The target is an HTH cro/C1-type domain-containing protein from Alphaproteobacteria, possibly just one domain of it. Its site spans two helical patches and the loops beside them, and the binder is a nanobody.

Target sequence: MADLPDDWDDAPEFDATNSADPDAAGMLKVSRAVLGLTQQRLADLMDIPLATLRNWEQRRTVPDDAARTLITLLFRHPREVAAMLETDRAA

Starting nanobody: QVQLVETGGGLVQAGGSLRLSCAASGNILSTYIMGWYRQAPGKQRELVAAILTGGKTVYADSVQGRFTISRDNAKNAVYLQMNSLTPEDTAVYFCNAFRPSGSIYSSGKDYWGQGTQVTVSS

Folding the sequences together gives this model.
């Protein structure tokens, strides 16, 4: 029986050991600048209240793990993730 | 291969100013987002300022109006002018070059300097 390579089912990973990532506020601010979006437009894209986005960027609150994962994806792949989110919303 | 070297850190009294410099070994300013980040002991590394390839700047709220990021393409260098310093600005400051990836199977590309200590005494 042939075994599959150790990494054949390896999807892109988002793990906590990527310690080079900035805090969520920084990732959001840079992502908005790259995409040319206002806070309102990014909040709409992410389907969250504007107040929530503002609180994260002001470091008044900290996103939960799922939200931080989405924010990290957006930071690493801003155009691609924004396009995916827009496609889902248009359906 | 790209190397980033920070200079200009040191000890300064509250209310003072410092100018940090980041020299890059490769011609990367046209294709990378350049930035300054800082990390105090026990805290996450946080964005201070970034300058996009087109010149648009981004600042953390805590430094807006006091700090200015700039670049000099001829010297292949990025600067952070820090004014009105407070003890809460004490940290190791890192220069960063970051380029997001167009592929979801790649994390993008980034380079970090070794950091320069800034200490603001009261």
């Amino acid at each position: 029986m042939a075994d599959l390579p150790d990494d054949w089912d390896d999807a892109p990973e988002f793990d906590a050991t990527n310690s080079a990532d900035p805090d969520a506020a920084g990732m959001l601010k840079v992502s908005r600048a790259v995409l040319g979006l206002t806070q309102q437009r990014l909040a709409d894209l992410m389907d969250i209240p504007l107040a929530t986005l503002r609180n994260w960027e002001q470091r008044r609150t900290v996103p939960d793990d799922a939200a931080r994962t989405l924010i990290t994806l957006l930071f690493r792949h801003p155009r691609e993730v924004a396009a995916m989110l827009e496609t889902d919303r248009a359906a | 291969q790209v190397q980033l070297v920070e200079t200009g850190g040191g000890l300064v009294q509250a209310g003072g100013s410092l100018r940090l410099s980041c020299a890059a070994s490769g011609n990367i300013l046209s294709t990378y987002i350049m930035g300054w980040y800082r990390q105090a002991p026990g805290k996450q590394r946080e964005l201070v300022a970034a300058i996009l390839t087109g010149g648009k700047t981004v600042y953390a709220d805590s430094v807006q109006g006091r700090f200015t990021i700039s670049r000099d393409n001829a010297k292949n260098a990025v600067y952070l002018q820090m004014n009105s310093l407070t003890p809460e600005d004490t940290a190791v400051y890192f220069c960063n070059a970051f380029r997001p990836s167009g592929s979801i199977y790649s994390s993008g590309k980034d380079y970090w300097g070794q950091g320069t200590q800034v200490t603001v005494s009261s």

Residues are numbered sequentially along each chain, not by an antibody scheme. At the start, the nanobody's framework and CDR2 lie against the target's P22, D23 and the helix carrying K29, V30, A33 and V34, while CDR3 meets the target's F75 to P78. All structures and binding outcomes here are computed, and none has been measured. Each variant mutates the running best and is compared with it.

Does predicted binding go down with A50M and Y59W? Yes, sharply. In CDR2, A50 only grazes the target's V30, and Y59 the target's K29. Both replacements are bulkier, so crowding is plausible, but the variant has no reliable modelled pose to inspect.

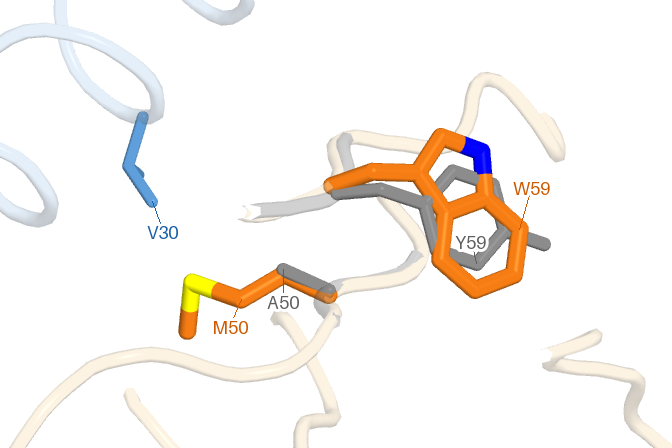
A50M and Y59W laid onto the earlier pose near the target's V30, with old side chains gray, new ones orange and target residues blue. Throughout, dashed lines are the polar contacts of just the one model drawn; the discussion ignores those that don't recur across predictions.

Do F98N and G102S do anything to predicted binding? Not really, so the starting design stays. In CDR3, F98 rests against the target's F75 and R76. Asparagine keeps the F75 contact and hydrogen-bonds to R76, while the binder's S107 loses its bond to that arginine, perhaps an even trade. Position 102 brushes the target's E80 either way.

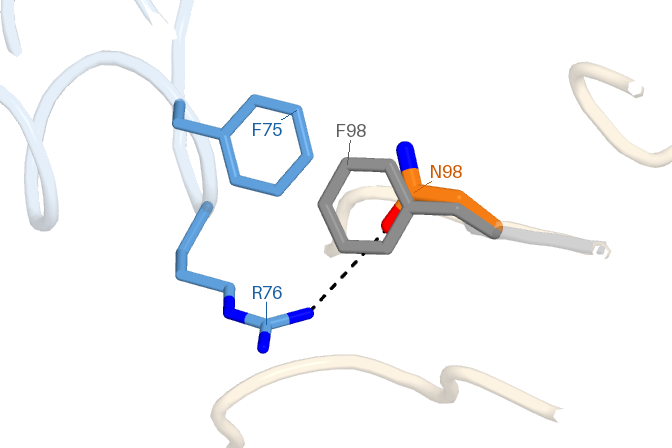
F98N beside the target's F75 and R76, with the old binder laid onto the new pose.

Do L52F and S101P improve the fit? No, predicted binding is far worse. L52 in CDR2 sits against the target's A33 and V34, and S101 in CDR3 makes backbone hydrogen bonds with the target's R76 and H77. Phenylalanine needs more room and proline has no backbone NH to donate. Either might explain why no convincing pose emerges.

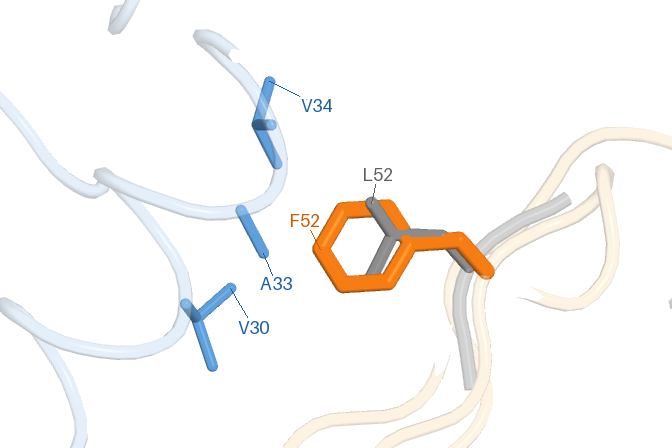
L52F laid onto the earlier pose near the target's V30, A33 and V34.

Consider I33V with P100A. Does the pair raise, lower or preserve predicted binding? It lowers it. In CDR1, position 33 loses its faint touch on the target's V30 and V34. Alanine at 100 still meets the target's P78, but the pose shifts and the binder's S107 loses its hydrogen bond to the target's R76. Proline may have been bracing CDR3.

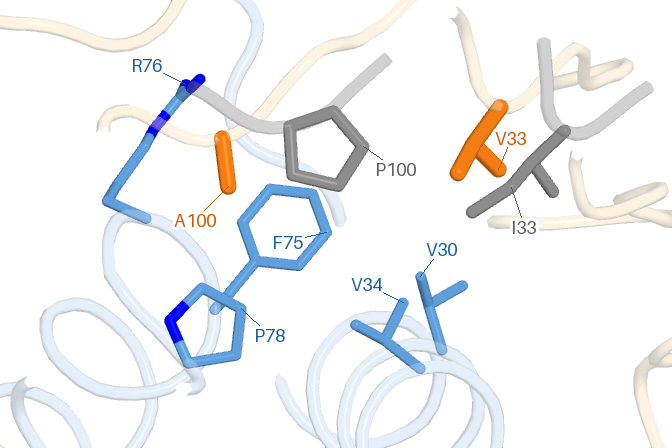
P100A and I33V with the target's V30, V34, F75, R76 and P78.

Which way does predicted affinity move with V58Y and P100A? Steeply downward, with no dependable pose. The compact V58 of CDR2 lies against the target's K29, where a tyrosine ring may not fit. P100, which meets the target's P78, changes too, so the blame cannot be divided.

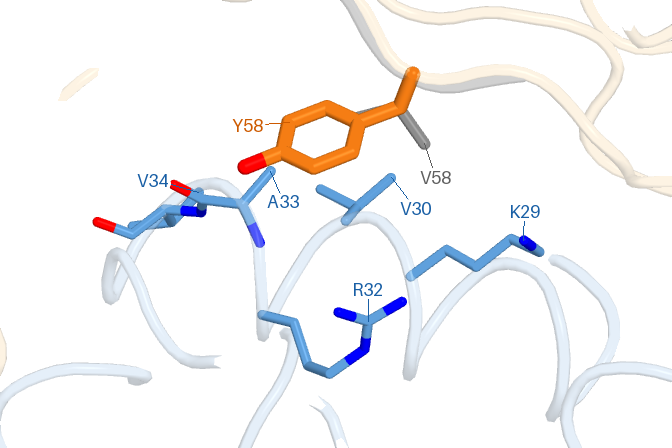
V58Y laid onto the earlier pose beside the target's K29, V30, R32, A33 and V34.

After G102V and K109A, is binding expected to fall? No, it rises, and this becomes the running best. Position 102 still only skims the target's E80, and neither lysine nor alanine at CDR3 position 109 holds a steady contact. The gains are elsewhere: the binder's Y59 makes a backbone hydrogen bond to the target's K29, and its Y105 meets the target's W8. Shedding a positive charge may suit this arginine-rich site, though the contacts don't show which mutation helps.

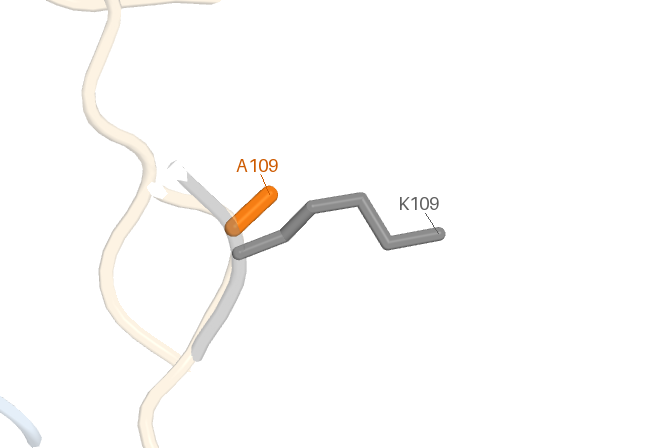
K109A, with no target residue close enough to draw.

Do F98L and Y105S have any effect on predicted binding? Yes, they weaken it. Leucine at 98 keeps the target's F75 but lets go of R76, and serine at 105 gives up the target's W8. The binder's I104 gains contacts with the target's H77 and E80, apparently too little to offset these losses and S101's lost bond to H77.

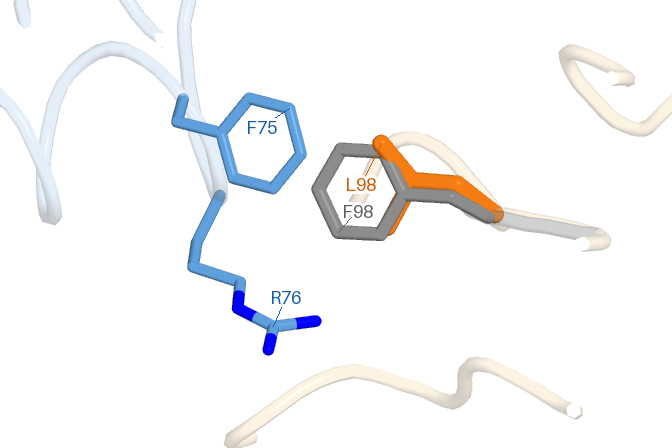
F98L near the target's F75 and R76, with the old binder laid onto the new pose.

Do K56F, Y59S and F98R make a better interface? No, predicted binding collapses and the pose is unreliable. The originals contact the target's A33, K29 and the F75–R76 pair, respectively. Arginine at 98 would bring like charge toward the target's R76, but the CDR2 mutations could matter as much.

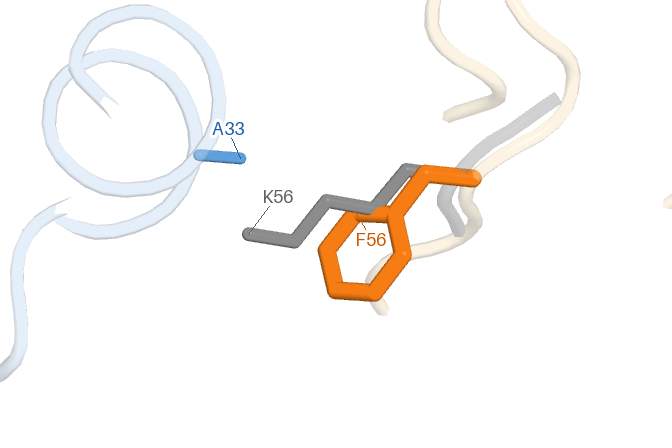
K56F laid onto the earlier pose next to the target's A33.

Take V58Y with S107Q. Is modelled binding raised, lowered or preserved? It is greatly lowered, and no trustworthy pose is found. Tyrosine again replaces the valine against the target's K29. In CDR3, the longer glutamine replaces a serine that both touches and hydrogen-bonds to the target's R76, so either spot could be crowded.

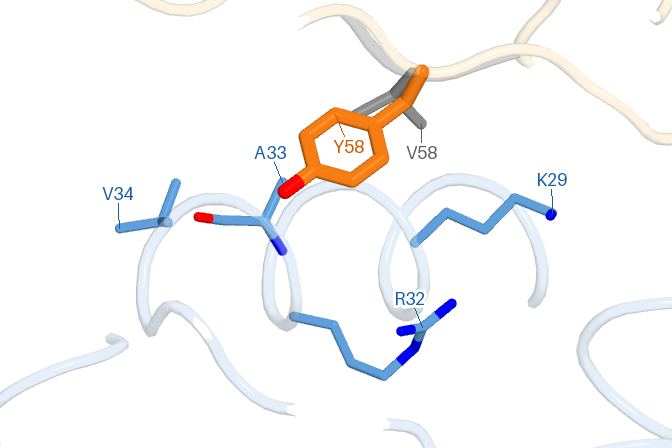
V58Y laid onto the earlier pose near the target's K29, R32, A33 and V34.

Where does predicted affinity go with V58Q and Y59D? Far down, again without a credible pose. Both original residues contact the target's K29. Polar and acidic groups might seem natural partners for lysine, but its long hydrocarbon stem may prefer a small nonpolar neighbour like valine.

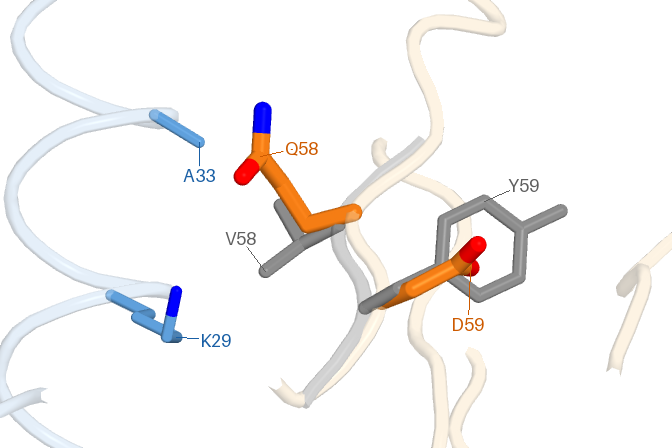
V58Q and Y59D laid onto the earlier pose by the target's K29 and A33.

Does predicted binding drop with V102G and D110L? No, it climbs, giving a new running best. Glycine returns to 102 and lightly touches the target's W8, D9 and E80. D110 in CDR3 had a salt bridge with the target's R76 but also sat near the target's negatively charged D21. Leucine lies against R76 with no such repulsion, which may be worth more than the bridge. The pose shifts, and framework W112 gains a contact with the target's P22 and a hydrogen bond to the target's A20 backbone, while the binder's Y105 leaves W8.

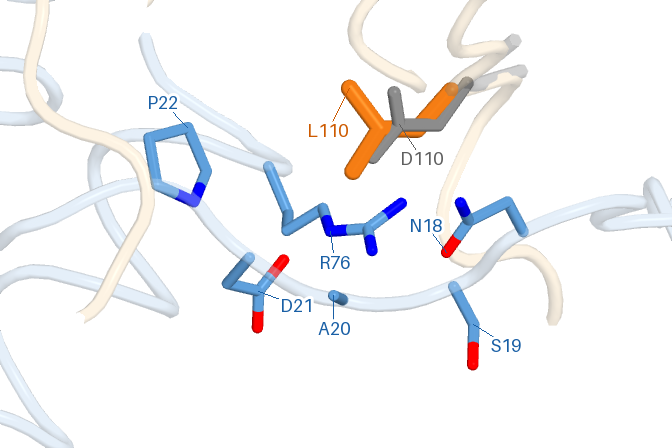
D110L near the target's N18 to P22 and R76, with the old binder laid onto the new pose.

Do T31D and I104L change predicted binding at all? Hardly, and the running best stands. Position 31 in CDR1 has no steady contact before or after. Leucine at 104 settles against the target's H77 and M84, where isoleucine only grazed H77, but framework E46 loses its salt bridge with the target's R59. The effects may cancel.

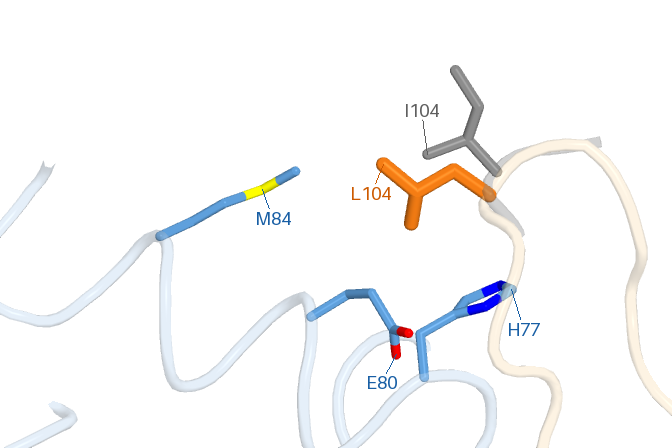
I104L with the target's H77, E80 and M84, the old binder laid onto the new pose.

Do G54N, F98V and S103G improve complementarity? No, predicted binding worsens. Position 54 in CDR2 stays clear of the target. Valine at 98 keeps the target's F75 but loses R76, perhaps for lack of reach, and the binder's S107 loses its bond to R76 too. Position 103 switches its backbone hydrogen bond from the target's H77 to E80.

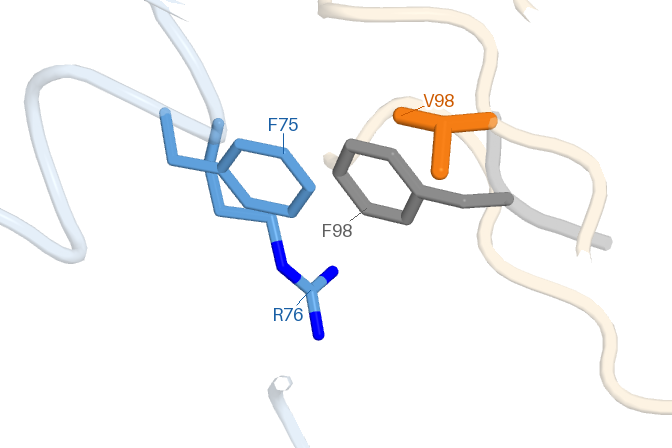
F98V beside the target's F75 and R76.

Consider I33V, F98L and R99D. Do they raise, lower or preserve predicted binding? They raise it, and all three are carried forward. The pose shifts, setting V33 against the target's V34 and L98 against the target's R76 and P78. Position 99 gives up a salt bridge with the target's D7 and now just touches R76, whose charge aspartate may suit. Framework Y37 reaches the target's F75, and P100 gains contact and a backbone hydrogen bond with the target's R79. I33V and F98L each appeared in a weaker variant earlier, so context seems to matter, though R99D cannot be credited alone.

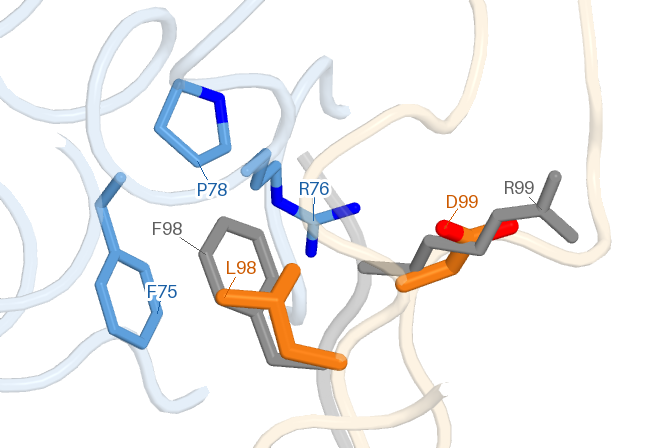
F98L and R99D near the target's F75, R76 and P78, with the old binder laid onto the new pose.

Which direction does predicted affinity take with S103K, I104T and S106Y? A long way down. In the running best, S103 makes a backbone hydrogen bond to the target's H77, and I104 lies against the target's H77 and E80, also bonding to the latter. Lysine only skims E80, threonine loses steady contact, and position 106 grazes H77 as before. The binder's P100 and S101 also release the target's R79, suggesting that this stretch of CDR3 works as a unit.

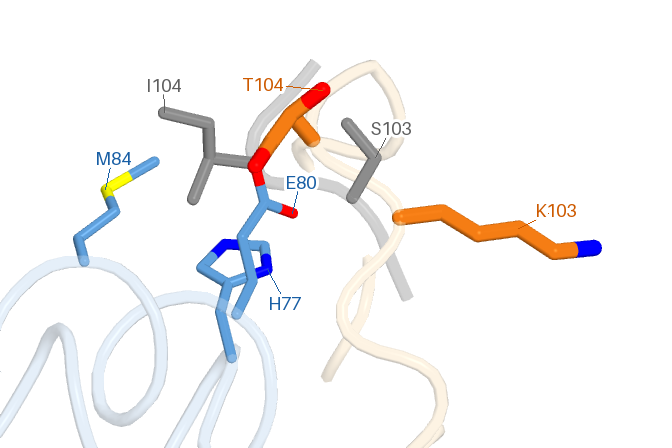
I104T and S103K with the target's H77, E80 and M84.

Is predicted binding lower after V33F and G102V? Yes, it is. Phenylalanine still meets the target's V34, and valine keeps the backbone hydrogen bond to the target's H77. But the pose shifts, separating the binder's Y37 from the target's F75 and its P100 from the target's R79. Added bulk may be responsible, although G102V was part of an improvement in an earlier setting.

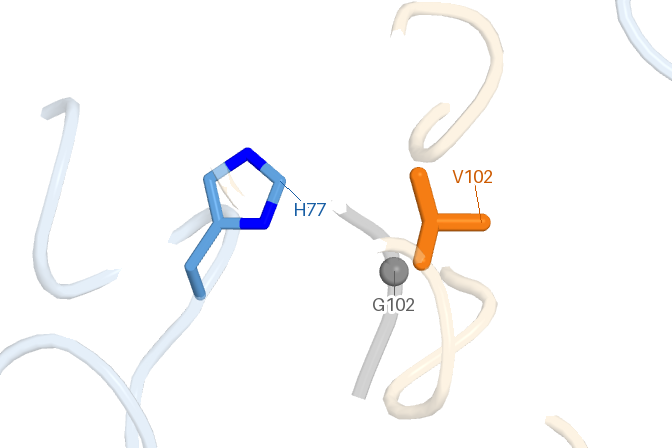
G102V beside the target's H77, with the old binder laid onto the new pose.

Do I104P and A109L matter to predicted binding? Yes, they weaken it. Proline still lies against the target's H77 and E80 but loses the backbone hydrogen bond to E80, as its missing NH would suggest. Leucine at 109 loses alanine's light touch on the target's R76 and H77, and the binder's V33 leaves the target's V34.

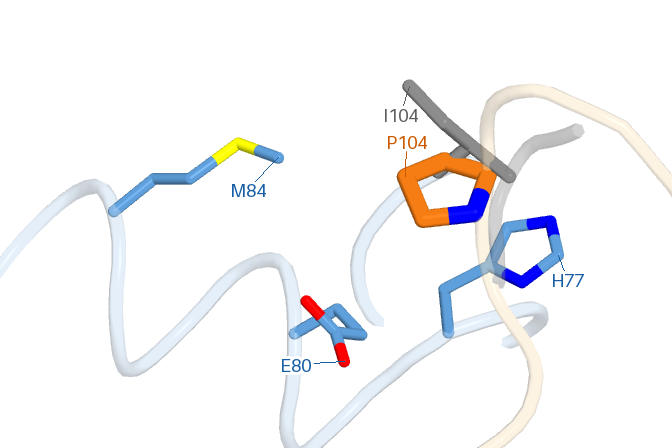
I104P with the target's H77, E80 and M84.

Do D99R and I104P give a better match to the target? No, predicted binding is much worse. Arginine at 99 grazes the target's R76 as aspartate did, but with like charge. Proline now has no steady contact, and the binder's G102 and S103 lose their backbone bonds to the target's H77. Repulsion may be compounding a distorted loop.

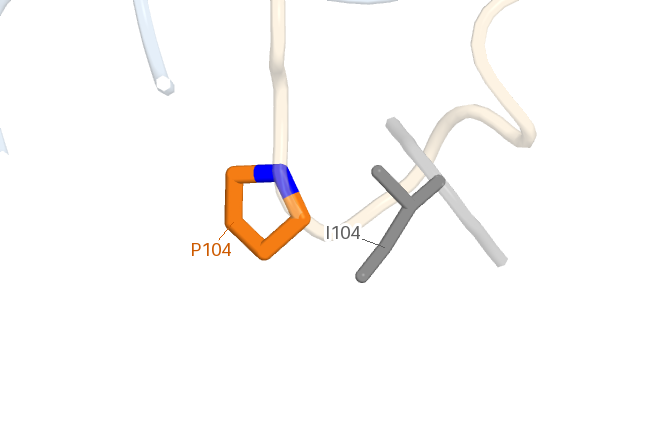
I104P with the old binder laid onto the new pose and no target residue near enough to draw.

The best design overall carries I33V, F98L, R99D, K109A and D110L, with glycine back at 102. It has a confidently modelled interface and is predicted to bind far better than the start.

Final nanobody: QVQLVETGGGLVQAGGSLRLSCAASGNILSTYVMGWYRQAPGKQRELVAAILTGGKTVYADSVQGRFTISRDNAKNAVYLQMNSLTPEDTAVYFCNALDPSGSIYSSGALYWGQGTQVTVSS

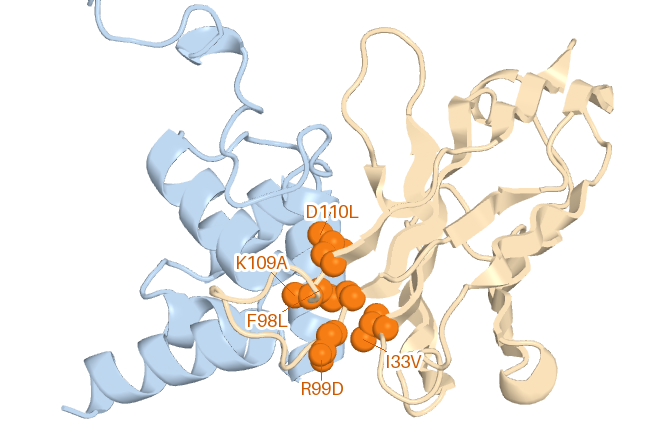
The final complex, with the target pale blue, the binder pale orange and side chains that differ from the start as orange spheres.

So what does this target want? Along its K29 to V34 helix, the predictions favor keeping modest nonpolar side chains at binder positions 33, 47, 52 and 58, along with A50, Y59 and the salt bridge from D61 to the target's K29. Every variant altering binder position 58 or 59 fares far worse, though always with other mutations present. The framework matters too, with aromatic Y37 and W112 against the target's P22, and Q44 and R45 holding its D23.

Around the target's R76, the predictions favor leucines at binder positions 98 and 110 and less positive charge nearby, with aspartate at 99 and alanine at 109. From the target's H77 to E80, they favor a CDR3 that can hydrogen-bond through its backbone: proline at 100, small residues at 101 to 103, and isoleucine or leucine at 104. They argue against extra bulk facing the K29 helix, new positive charge in CDR3, and proline at 101 or 104.